The target was an ABC-type quaternary amine transporter, of which the sequence used here may represent a single domain.

Target sequence: MTAVVEVENVTRVFAAARSSVTALDDVSLSVAPGEFVSLIGPSGCGKSTLLRLIADLDEPTSGTVSVFGKTARRARLDQDYGIAFQQAGLLPWRTVAANIGLPLELHKVPASARKSRVAELLALVGLEEFAGHYPDQLSGGMQQRVAIARALAEKPRLLLMDEPFGALDEMTRERMQTELVRLCAETGAAVVFVTHSIPEAVFLSDRVVVMTPRPGRVTRVIEVRLGPASDRGERLRESADFYATVTAVREALHGDGASLPVGVETR

The site spanned the target's loop residues Asp56 to Glu59, Tyr81 and Leu91 to Arg94, strand residues Gly82 and Ile83, and helical residues Arg76, Leu77, Leu102 and Leu106. The binder was a nanobody of 115 residues.

Starting nanobody: QVQLQESGGGLVQAGGSLRLSCAASGSISDNYFMTWYRQAPGKQREWVATMESNGTLFYASSVEGRFTLSRDNAKNTVYLQMNSLKPEDTAVYYCNLVQSYLSYWGQGTQVTVSS

Backbone model:
Amino acid sequence: MTAVVEVENVTRVFAAARSSVTALDDVSLSVAPGEFVSLIGPSGCGKSTLLRLIADLDEPTSGTVSVFGKTARRARLDQDYGIAFQQAGLLPWRTVAANIGLPLELHKVPASARKSRVAELLALVGLEEFAGHYPDQLSGGMQQRVAIARALAEKPRLLLMDEPFGALDEMTRERMQTELVRLCAETGAAVVFVTHSIPEAVFLSDRVVVMTPRPGRVTRVIEVRLGPASDRGERLRESADFYATVTAVREALHGDGASLPVGVETR
Amino acid sequence: QVQLQESGGGLVQAGGSLRLSCAASGSISDNYFMTWYRQAPGKQREWVATMESNGTLFYASSVEGRFTLSRDNAKNTVYLQMNSLKPEDTAVYYCNLVQSYLSYWGQGTQVTVSS
Repeated sequence: MTAVVEVENVTRVFAAARSSVTALDDVSLSVAPGEFVSLIGPSGCGKSTLLRLIADLDEPTSGTVSVFGKTARRARLDQDYGIAFQQAGLLPWRTVAANIGLPLELHKVPASARKSRVAELLALVGLEEFAGHYPDQLSGGMQQRVAIARALAEKPRLLLMDEPFGALDEMTRERMQTELVRLCAETGAAVVFVTHSIPEAVFLSDRVVVMTPRPGRVTRVIEVRLGPASDRGERLRESADFYATVTAVREALHGDGASLPVGVETR
Repeated sequence: QVQLQESGGGLVQAGGSLRLSCAASGSISDNYFMTWYRQAPGKQREWVATMESNGTLFYASSVEGRFTLSRDNAKNTVYLQMNSLKPEDTAVYYCNLVQSYLSYWGQGTQVTVSS
């Protein structure tokens, strides 16, 4: 089965005035079609750097990144993925609807089809009444929902997300997590998701990739065996299996490496 | 891949004028947005003005009529002409370019308007 994302032996070194900083050291990772993978690790571990390399927002010092069998640069130029960052990055001179529709506009989707898709996305993120509003009329959480809707506009088969729910309150975050899992199950999208929240990573993912402090390396890959994404509802967070998996991830972050009873695998 | 360099900031009396420049270098596509933002001490970054690649101009209401964007395509440079400056225009002004989902920022240039 061909991986959607293939990171092979990637190292990223930044030159500083008097020294160099190795952000990532010999990192390898693959993501299967439809697979939800979270990256987690301590601050400065390079998880956002890795995401940026996959998105061609940065270039590796050595190693290779491929996306859909193409170079990362080619995949970006072909607009093969949706992307959402913790900071929403909305265009302040455009309405909510115009922000969401931007990817469709750039690919010259006809106006009637764009309008229909944007209406669908507004309903998805619960912002139907704000279509004509501007970003400065929205809360940070609302702006983030617009950015997520924009990332989904072309029904991408790959989503790249860097702490996309960080500005949201707890209730909104949990609702958006549930909606994201449901949407990915419906579309078959693969996801690479950066977070610092262990419960979030476990709730969303098929695998959780645990990274070391700088220089970032993959220290564990934990399979999440909580049933199919379509069955992950709000009650999942109260189950014994959920807490066991959360514990395994927490222990991997502290370097313990202990296996969980539910078949957690280490690397 | 794209670098932005702002210039033209400084100290000016209220009612005066300044012209900011943002020179872009690197690989610039046919579809981009060139934008000025500003950030006053203790405040959030505020959108000021944008030029879309087709030449369409947008201004924040707080600066409309006083600020004017223009472009020199031969130099890949966007200018912000700031007239009738007020003390509340005091801020660090940042140039921003967005293309192909990438956002590039300059280091900023200080504008100080004394009363």

Both chains are numbered sequentially, without an antibody numbering scheme. All structures and binding outcomes described here were computed, not measured.

At the start, the nanobody's Phe33 (CDR1), Trp47 (framework), Thr50 and Phe58 (both CDR2) packed around the target's Trp93. Its Glu52 (CDR2) hydrogen-bonded to Trp93 and formed a salt bridge with the target's Arg94, while CDR3 touched the target through Tyr101 and Leu102. Substitutions always refer to the nanobody. Each mutant was built on, and compared with, the best design so far, termed the template.

## Mutant 1: position 101

With Tyr101→Arg in CDR3, computed binding went up. The tyrosine had hydrogen-bonded to the target's Gln79 and lain against Gln79 and Pro103. Arginine instead bonded to the backbone of the target's Tyr81 and packed against Tyr81 and Ile83, and the nanobody's Ser100 gained a backbone hydrogen bond to the target's Arg76. A long, flexible hydrogen-bond donor apparently suited this spot, and the mutant became the template.

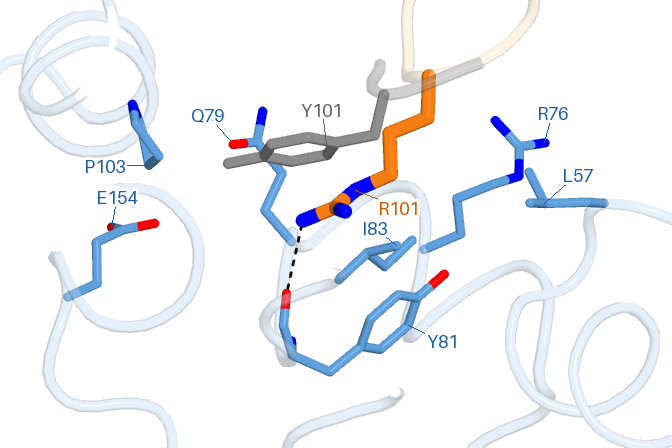
Tyr101→Arg near the target's Gln79, Tyr81 and Ile83, with the old side chain in gray, the new one in orange and target residues in blue. These views use one predicted model apiece and draw its polar contacts as dashes; the text counts only contacts that most of the models share.

## Mutant 2: positions 33, 58 and 100

Phe33→Tyr, Phe58→Asn and Ser100→Glu together came out behind in the prediction. Tyr33 kept the target's Leu91 and Trp93 but lost its Leu102. Asn58 still touched Trp93, and Glu100 added packing on the target's Leu77. Elsewhere, the Glu52 salt bridge disappeared, as did contact between the nanobody's Asn31 and the target's Leu106. Added polarity around a hydrophobic patch may have been costly, though no single substitution could be blamed. The template was kept.

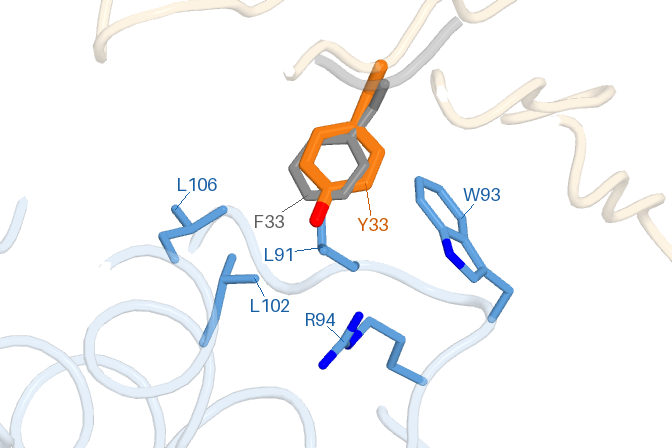
Phe33→Tyr beside the target's Leu91, Trp93 and Leu102.

## Mutant 3: positions 35, 52 and 101

Predicted affinity fell sharply with Thr35→Val, Glu52→Met and Arg101→Tyr, and the mutant was discarded. The nanobody could not be placed reliably, so no new contacts could be read. Thr35 had only grazed the target's Trp93, whereas methionine could not reproduce the salt bridge of Glu52, and the return to tyrosine undid the earlier gain. Since the starting design had docked with Tyr101, the other substitutions probably contributed.

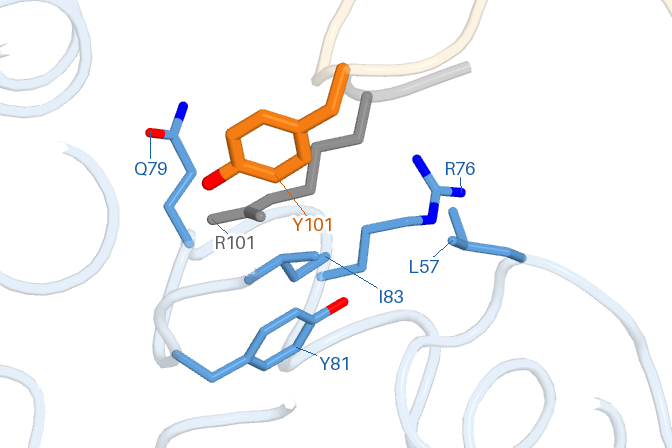
Arg101→Tyr, overlaid on the template's pose, near the target's Gln79, Tyr81 and Ile83.

## Mutant 4: position 102

Leu102→Arg in CDR3 was expected to give a much weaker binder and was not adopted. The leucine had rested against the target's Leu57 and Arg76, and the mutant had no dependable binding mode. Exchanging a hydrophobic contact for a positive charge near Arg76 may have been unfavorable in this template, but there was no reliable structure to confirm it.

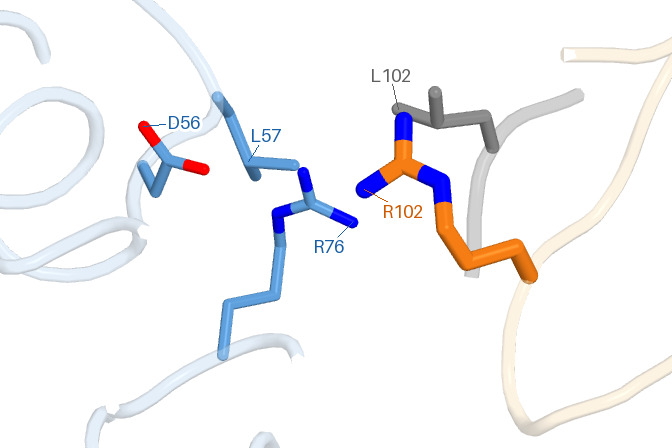
Leu102→Arg beside the target's Asp56, Leu57 and Arg76.

## Mutant 5: positions 50, 58 and 101

Thr50→Ser, Phe58→Tyr and Arg101→Ser sent computed binding far down. Ser50 and Tyr58 both stayed against the target's Trp93, but Ser101 lost the hold on Tyr81 and Ile83 and merely brushed the target's Leu102, Pro103 and Arg150. The nanobody shifted, losing its backbone bond to Arg76 and gaining, among other contacts, a hydrogen bond from its Ser27 to the target's Arg73. Serine was plausibly too short to anchor CDR3, although its effect was not isolated. The template stood.

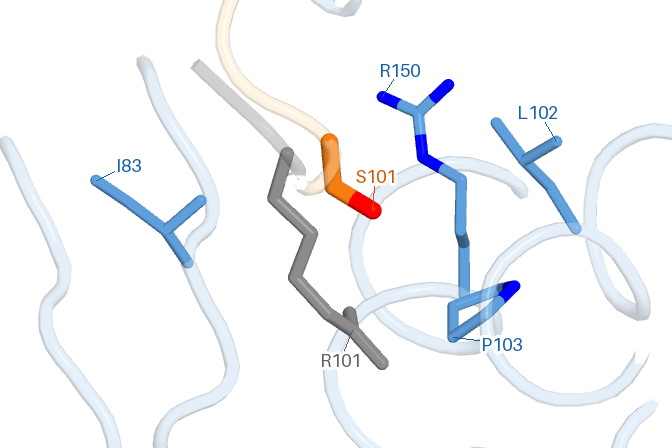
Arg101→Ser, with the template overlaid on the new pose, near the target's Leu102, Pro103 and Arg150.

## Mutant 6: position 54

Asn54→Asp in CDR2 lowered predicted affinity and was set aside. Neither residue made steady contact with the target, so the contacts did not explain the result.

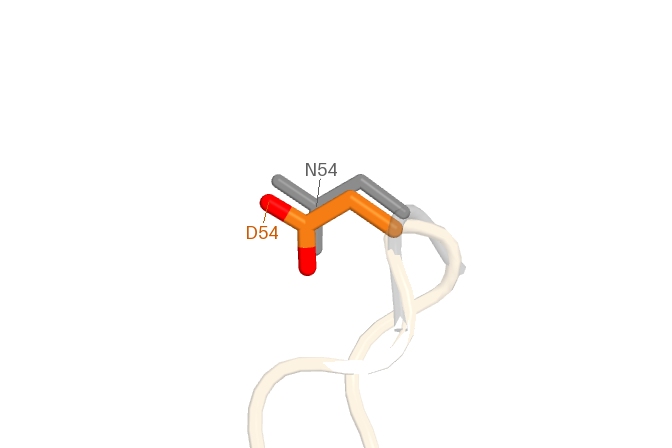
Asn54→Asp, with no target residue close enough to be drawn.

## Mutant 7: positions 33 and 102

The mutant carrying Phe33→Gln and Leu102→Phe came out far behind in the prediction and was dropped. Its placement on the target was uncertain. Glutamine replaced the ring that had covered the target's Leu91, Trp93 and Leu102 with a polar chain, while phenylalanine brought extra bulk next to Leu57 and Arg76. Either could have been responsible.

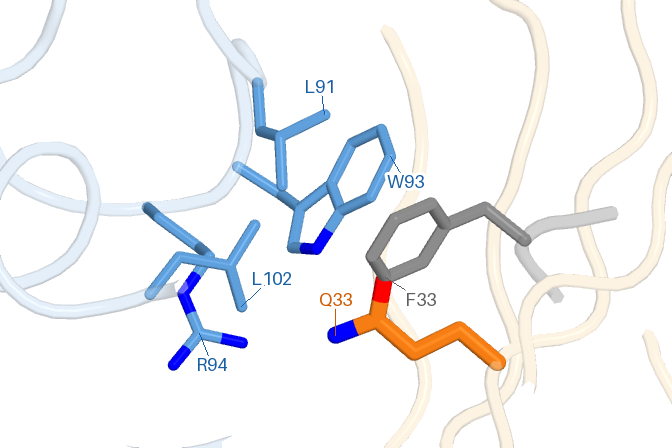
Phe33→Gln among the target's Leu91, Trp93, Arg94 and Leu102.

## Mutant 8: position 52

With Glu52→Val alone, computed binding went down steeply, and the template was retained. No credible complex emerged. Valine could supply neither the hydrogen bond to the target's Trp93 nor the salt bridge to Arg94. These interactions evidently outweighed any repulsion between the glutamate and the target's nearby Glu105.

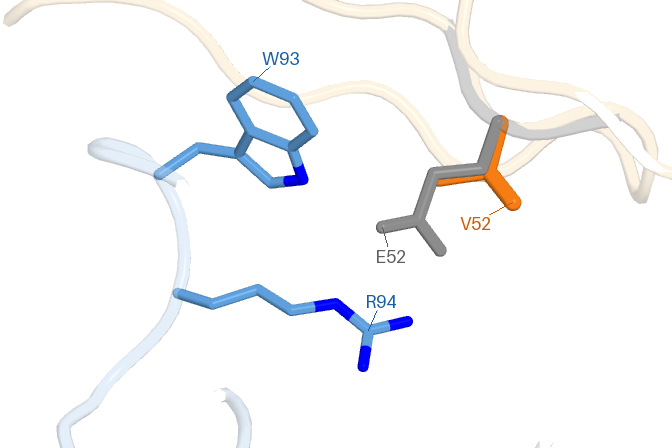
Glu52→Val, overlaid on the template's pose, beside the target's Trp93 and Arg94.

## Mutant 9: positions 33 and 100

Phe33→Val with Ser100→Thr was expected to be a far weaker binder and was not pursued. The prediction settled on no clear orientation. Valine was hydrophobic but probably too small to span the target's Leu91, Trp93 and Leu102. Ser100 had bonded to Arg76 through its backbone, which threonine shares, although an effect of the added branch could not be excluded.

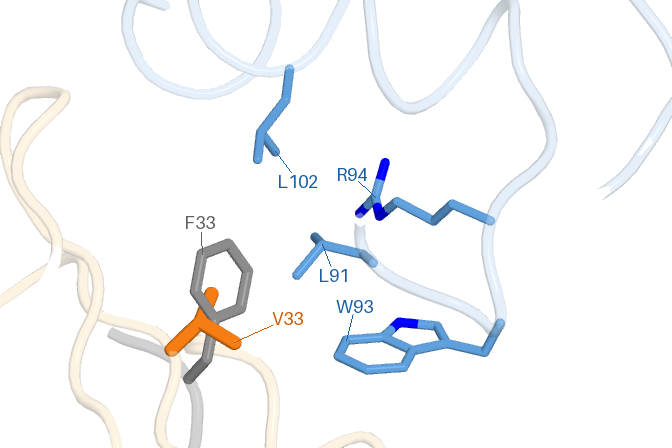
Phe33→Val facing the target's Leu91, Trp93 and Leu102.

## Mutant 10: position 58

Phe58→Met caused a large fall in predicted affinity, leaving the template in place. Phenylalanine had packed against the target's Trp93, and with methionine the nanobody no longer docked convincingly. A flat, rigid ring may have fitted the indole better than a flexible chain. Yet the mutant containing Asn58 had kept this contact, so the size of the loss was not fully explained.

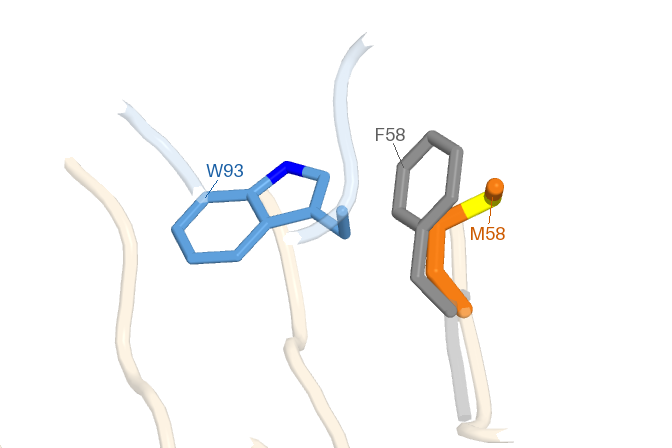
Phe58→Met next to the target's Trp93.

## Mutant 11: positions 31, 33 and 50

Asn31→Asp, Phe33→Glu and Thr50→Leu together drove computed binding far down, and none was carried forward. The modelled complex was too uncertain to interpret. The first two put negative charges where the nanobody had met hydrophobic target residues, Leu106 for Asn31 and Leu91, Trp93 and Leu102 for Phe33. Burying charge there would probably be costly, and Leu50 may also have crowded Trp93.

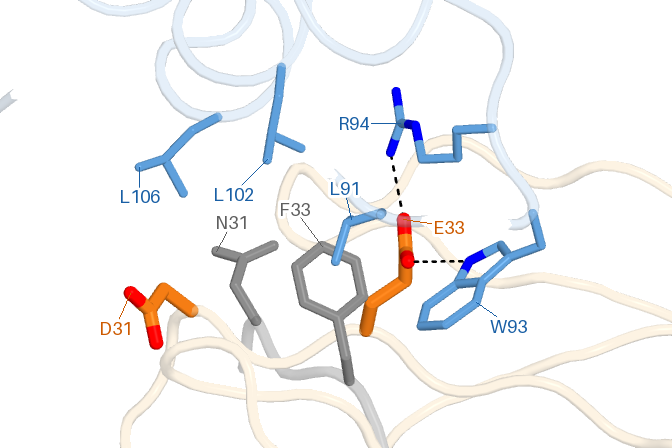
Phe33→Glu and Asn31→Asp near the target's Leu91, Trp93, Leu102 and Leu106.

## Mutant 12: positions 54 and 102

Combining Asn54→Asp with Leu102→Arg gave a mutant that came out ahead in the prediction and became the template. Arg102 gave up the leucine's contact with the target's Leu57 but formed a salt bridge and a hydrogen bond with Asp56, the latter to its backbone. It still packed against the target's Arg76 despite their like charges. Asp54 made no steady contact.

Each substitution alone had lowered computed binding on the same template, so the gain belonged to the pair. The aspartate did offset the added positive charge, but the contacts did not reveal why the two were needed together.

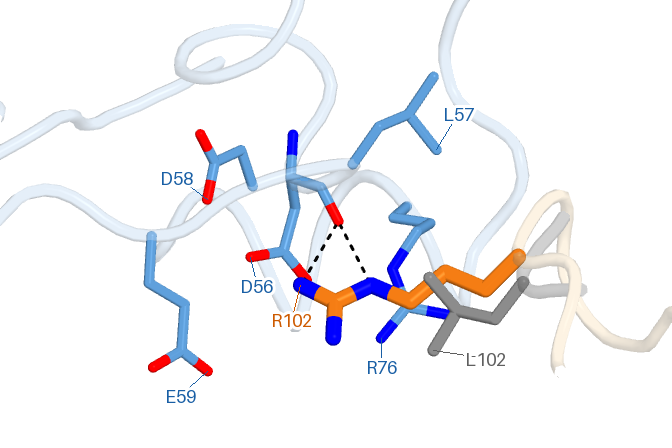
Leu102→Arg beside the target's Asp56, Leu57 and Arg76.

## Mutant 13: positions 98, 100 and 103

Predicted affinity rose with Val98→Leu, Ser100→His and Ser103→Glu, all in CDR3, and this mutant became the template. Leu98 just reached the target's Leu91, where valine had made no steady contact. His100 preserved the backbone bond to the target's Arg76 and added packing on Leu77. Glu103, like the serine before it, had no lasting contact, and Arg101 ceased to pack on Arg76. Wider coverage of hydrophobic surface may explain the gain, but it could not be assigned to one substitution.

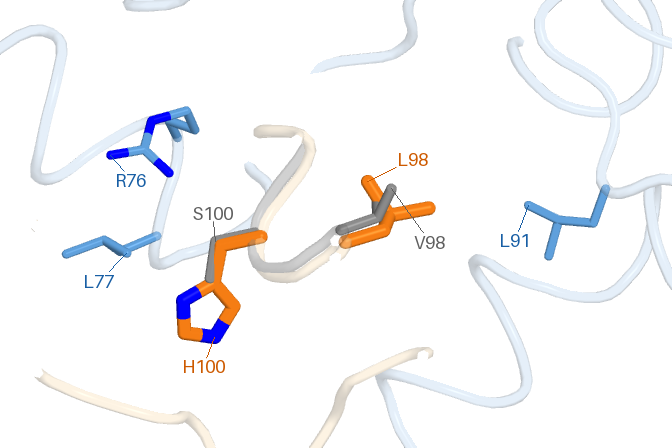
Ser100→His and Val98→Leu near the target's Arg76, Leu77 and Leu91.

## Mutant 14: positions 35, 58 and 102

Thr35→Tyr, Phe58→Trp and Arg102→Lys yielded what was expected to be a much weaker binder, and the template was kept. No trustworthy arrangement of the two chains was found. The larger rings at positions 35 and 58 may have crowded the target's Trp93, while lysine lacked the guanidinium group with which Arg102 could engage Asp56.

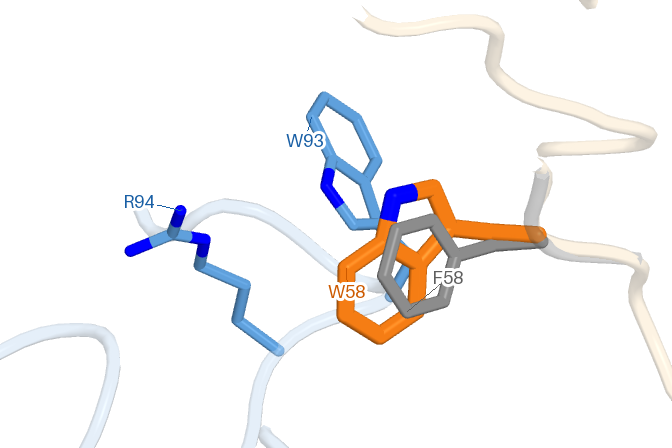
Phe58→Trp, overlaid on the template's pose, beside the target's Trp93 and Arg94.

## Mutant 15: positions 33, 58 and 102

Computed binding went down with Phe33→Leu, Phe58→Leu and Arg102→Pro. Leu58 still packed on the target's Trp93, but Leu33 only skimmed the patch that phenylalanine had covered. Pro102 lay against the target's Leu57 and Phe85 instead of pairing with Asp56. The nanobody moved, and CDR3 lost its hydrogen bonds to Arg76 and Tyr81. New contacts, including a bond from Asn31 to the backbone of the target's Leu106, apparently did not compensate, and the mutant was not retained.

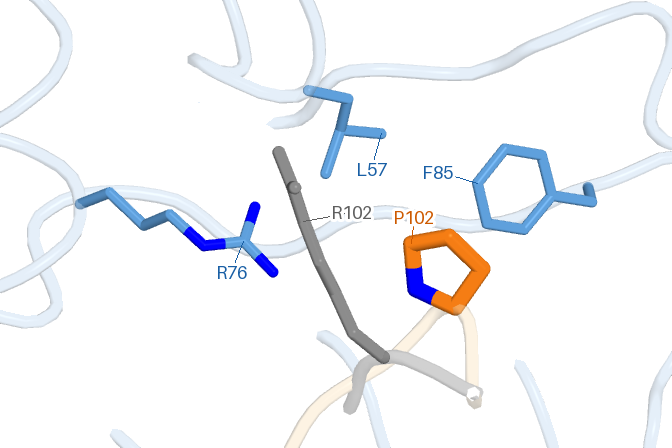
Arg102→Pro, with the template overlaid on the new pose, near the target's Leu57, Arg76 and Phe85.

## Mutant 16: positions 33 and 101

Phe33→Pro and Arg101→Lys finished far behind the template in the prediction and were not kept. Pro33 made no steady contact with the target, and the nearby Asn31 lost the target's Leu106. Lys101 still packed against the target's Tyr81 and Ile83 but no longer bonded to the Tyr81 backbone. Both CDR1 and CDR3 thus lost interactions, and their shares could not be separated.

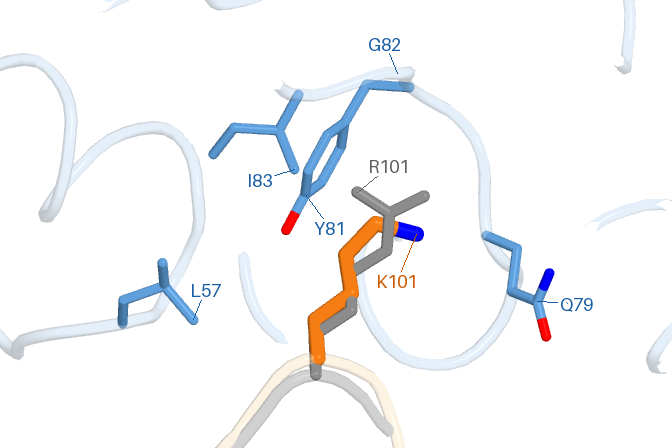
Arg101→Lys beside the target's Tyr81, Gly82 and Ile83.

## Mutant 17: positions 58 and 102

With Phe58→Trp and Arg102→Lys, predicted affinity fell steeply, and the template was unchanged. Trp58 remained against the target's Trp93. Lys102 lay on the target's Leu57 and Arg76, keeping the like-charge approach to Arg76 without the compensating bonds to Asp56. That was a plausible cause, though Trp58 may have contributed. Because this pair could still be docked, Tyr35 had probably caused the additional loss of a defined pose in mutant 14.

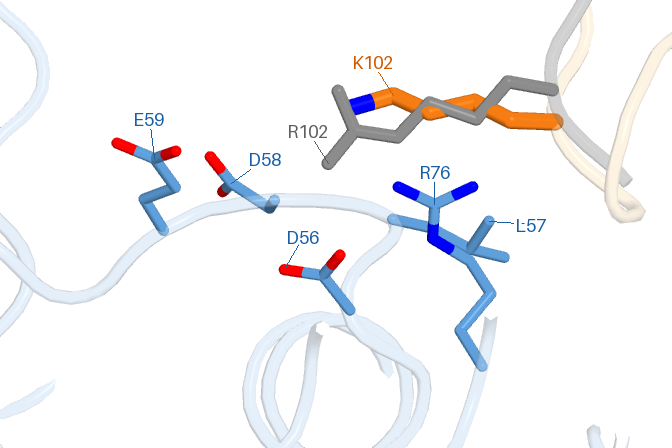
Arg102→Lys near the target's Asp56, Leu57 and Arg76.

## The resulting design

The best design overall was mutant 13, carrying Asn54→Asp, Val98→Leu, Ser100→His, Tyr101→Arg, Leu102→Arg and Ser103→Glu. It was expected to be a much stronger binder than the starting nanobody, and its interface was predicted with confidence.

Final nanobody: QVQLQESGGGLVQAGGSLRLSCAASGSISDNYFMTWYRQAPGKQREWVATMESDGTLFYASSVEGRFTLSRDNAKNTVYLQMNSLKPEDTAVYYCNLLQHRREYWGQGTQVTVSS

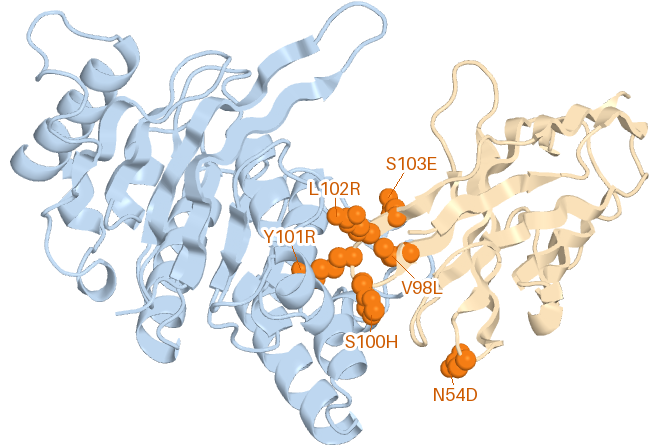
The final complex, with the target in pale blue, the nanobody in pale orange and the side chains that differ from the start as orange spheres.

The predictions favored a binder that enclosed the target's Trp93 with Phe33, Trp47, Thr50 and Phe58, and that offered Glu52 as a polar partner for Trp93 and Arg94. Single substitutions supported glutamate at position 52 and phenylalanine at 58. Every mutant lacking Phe33 also fell behind, although each carried other changes.

In CDR3, the predictions favored arginine at position 101 to reach the backbone of the target's Tyr81, and arginine at 102 to pair with Asp56, the latter only when accompanied by the nanobody's Asp54. Leu98 and His100, introduced together with Glu103, extended the interface toward the target's Leu91 and Leu77. The changes to avoid, on this computed evidence, were small or polar residues at position 33, hydrophobic residues at 52 and extra bulk around Trp93. Lysine was also a doubtful replacement for either arginine, since it kept the charge but lost the modelled hydrogen bonds.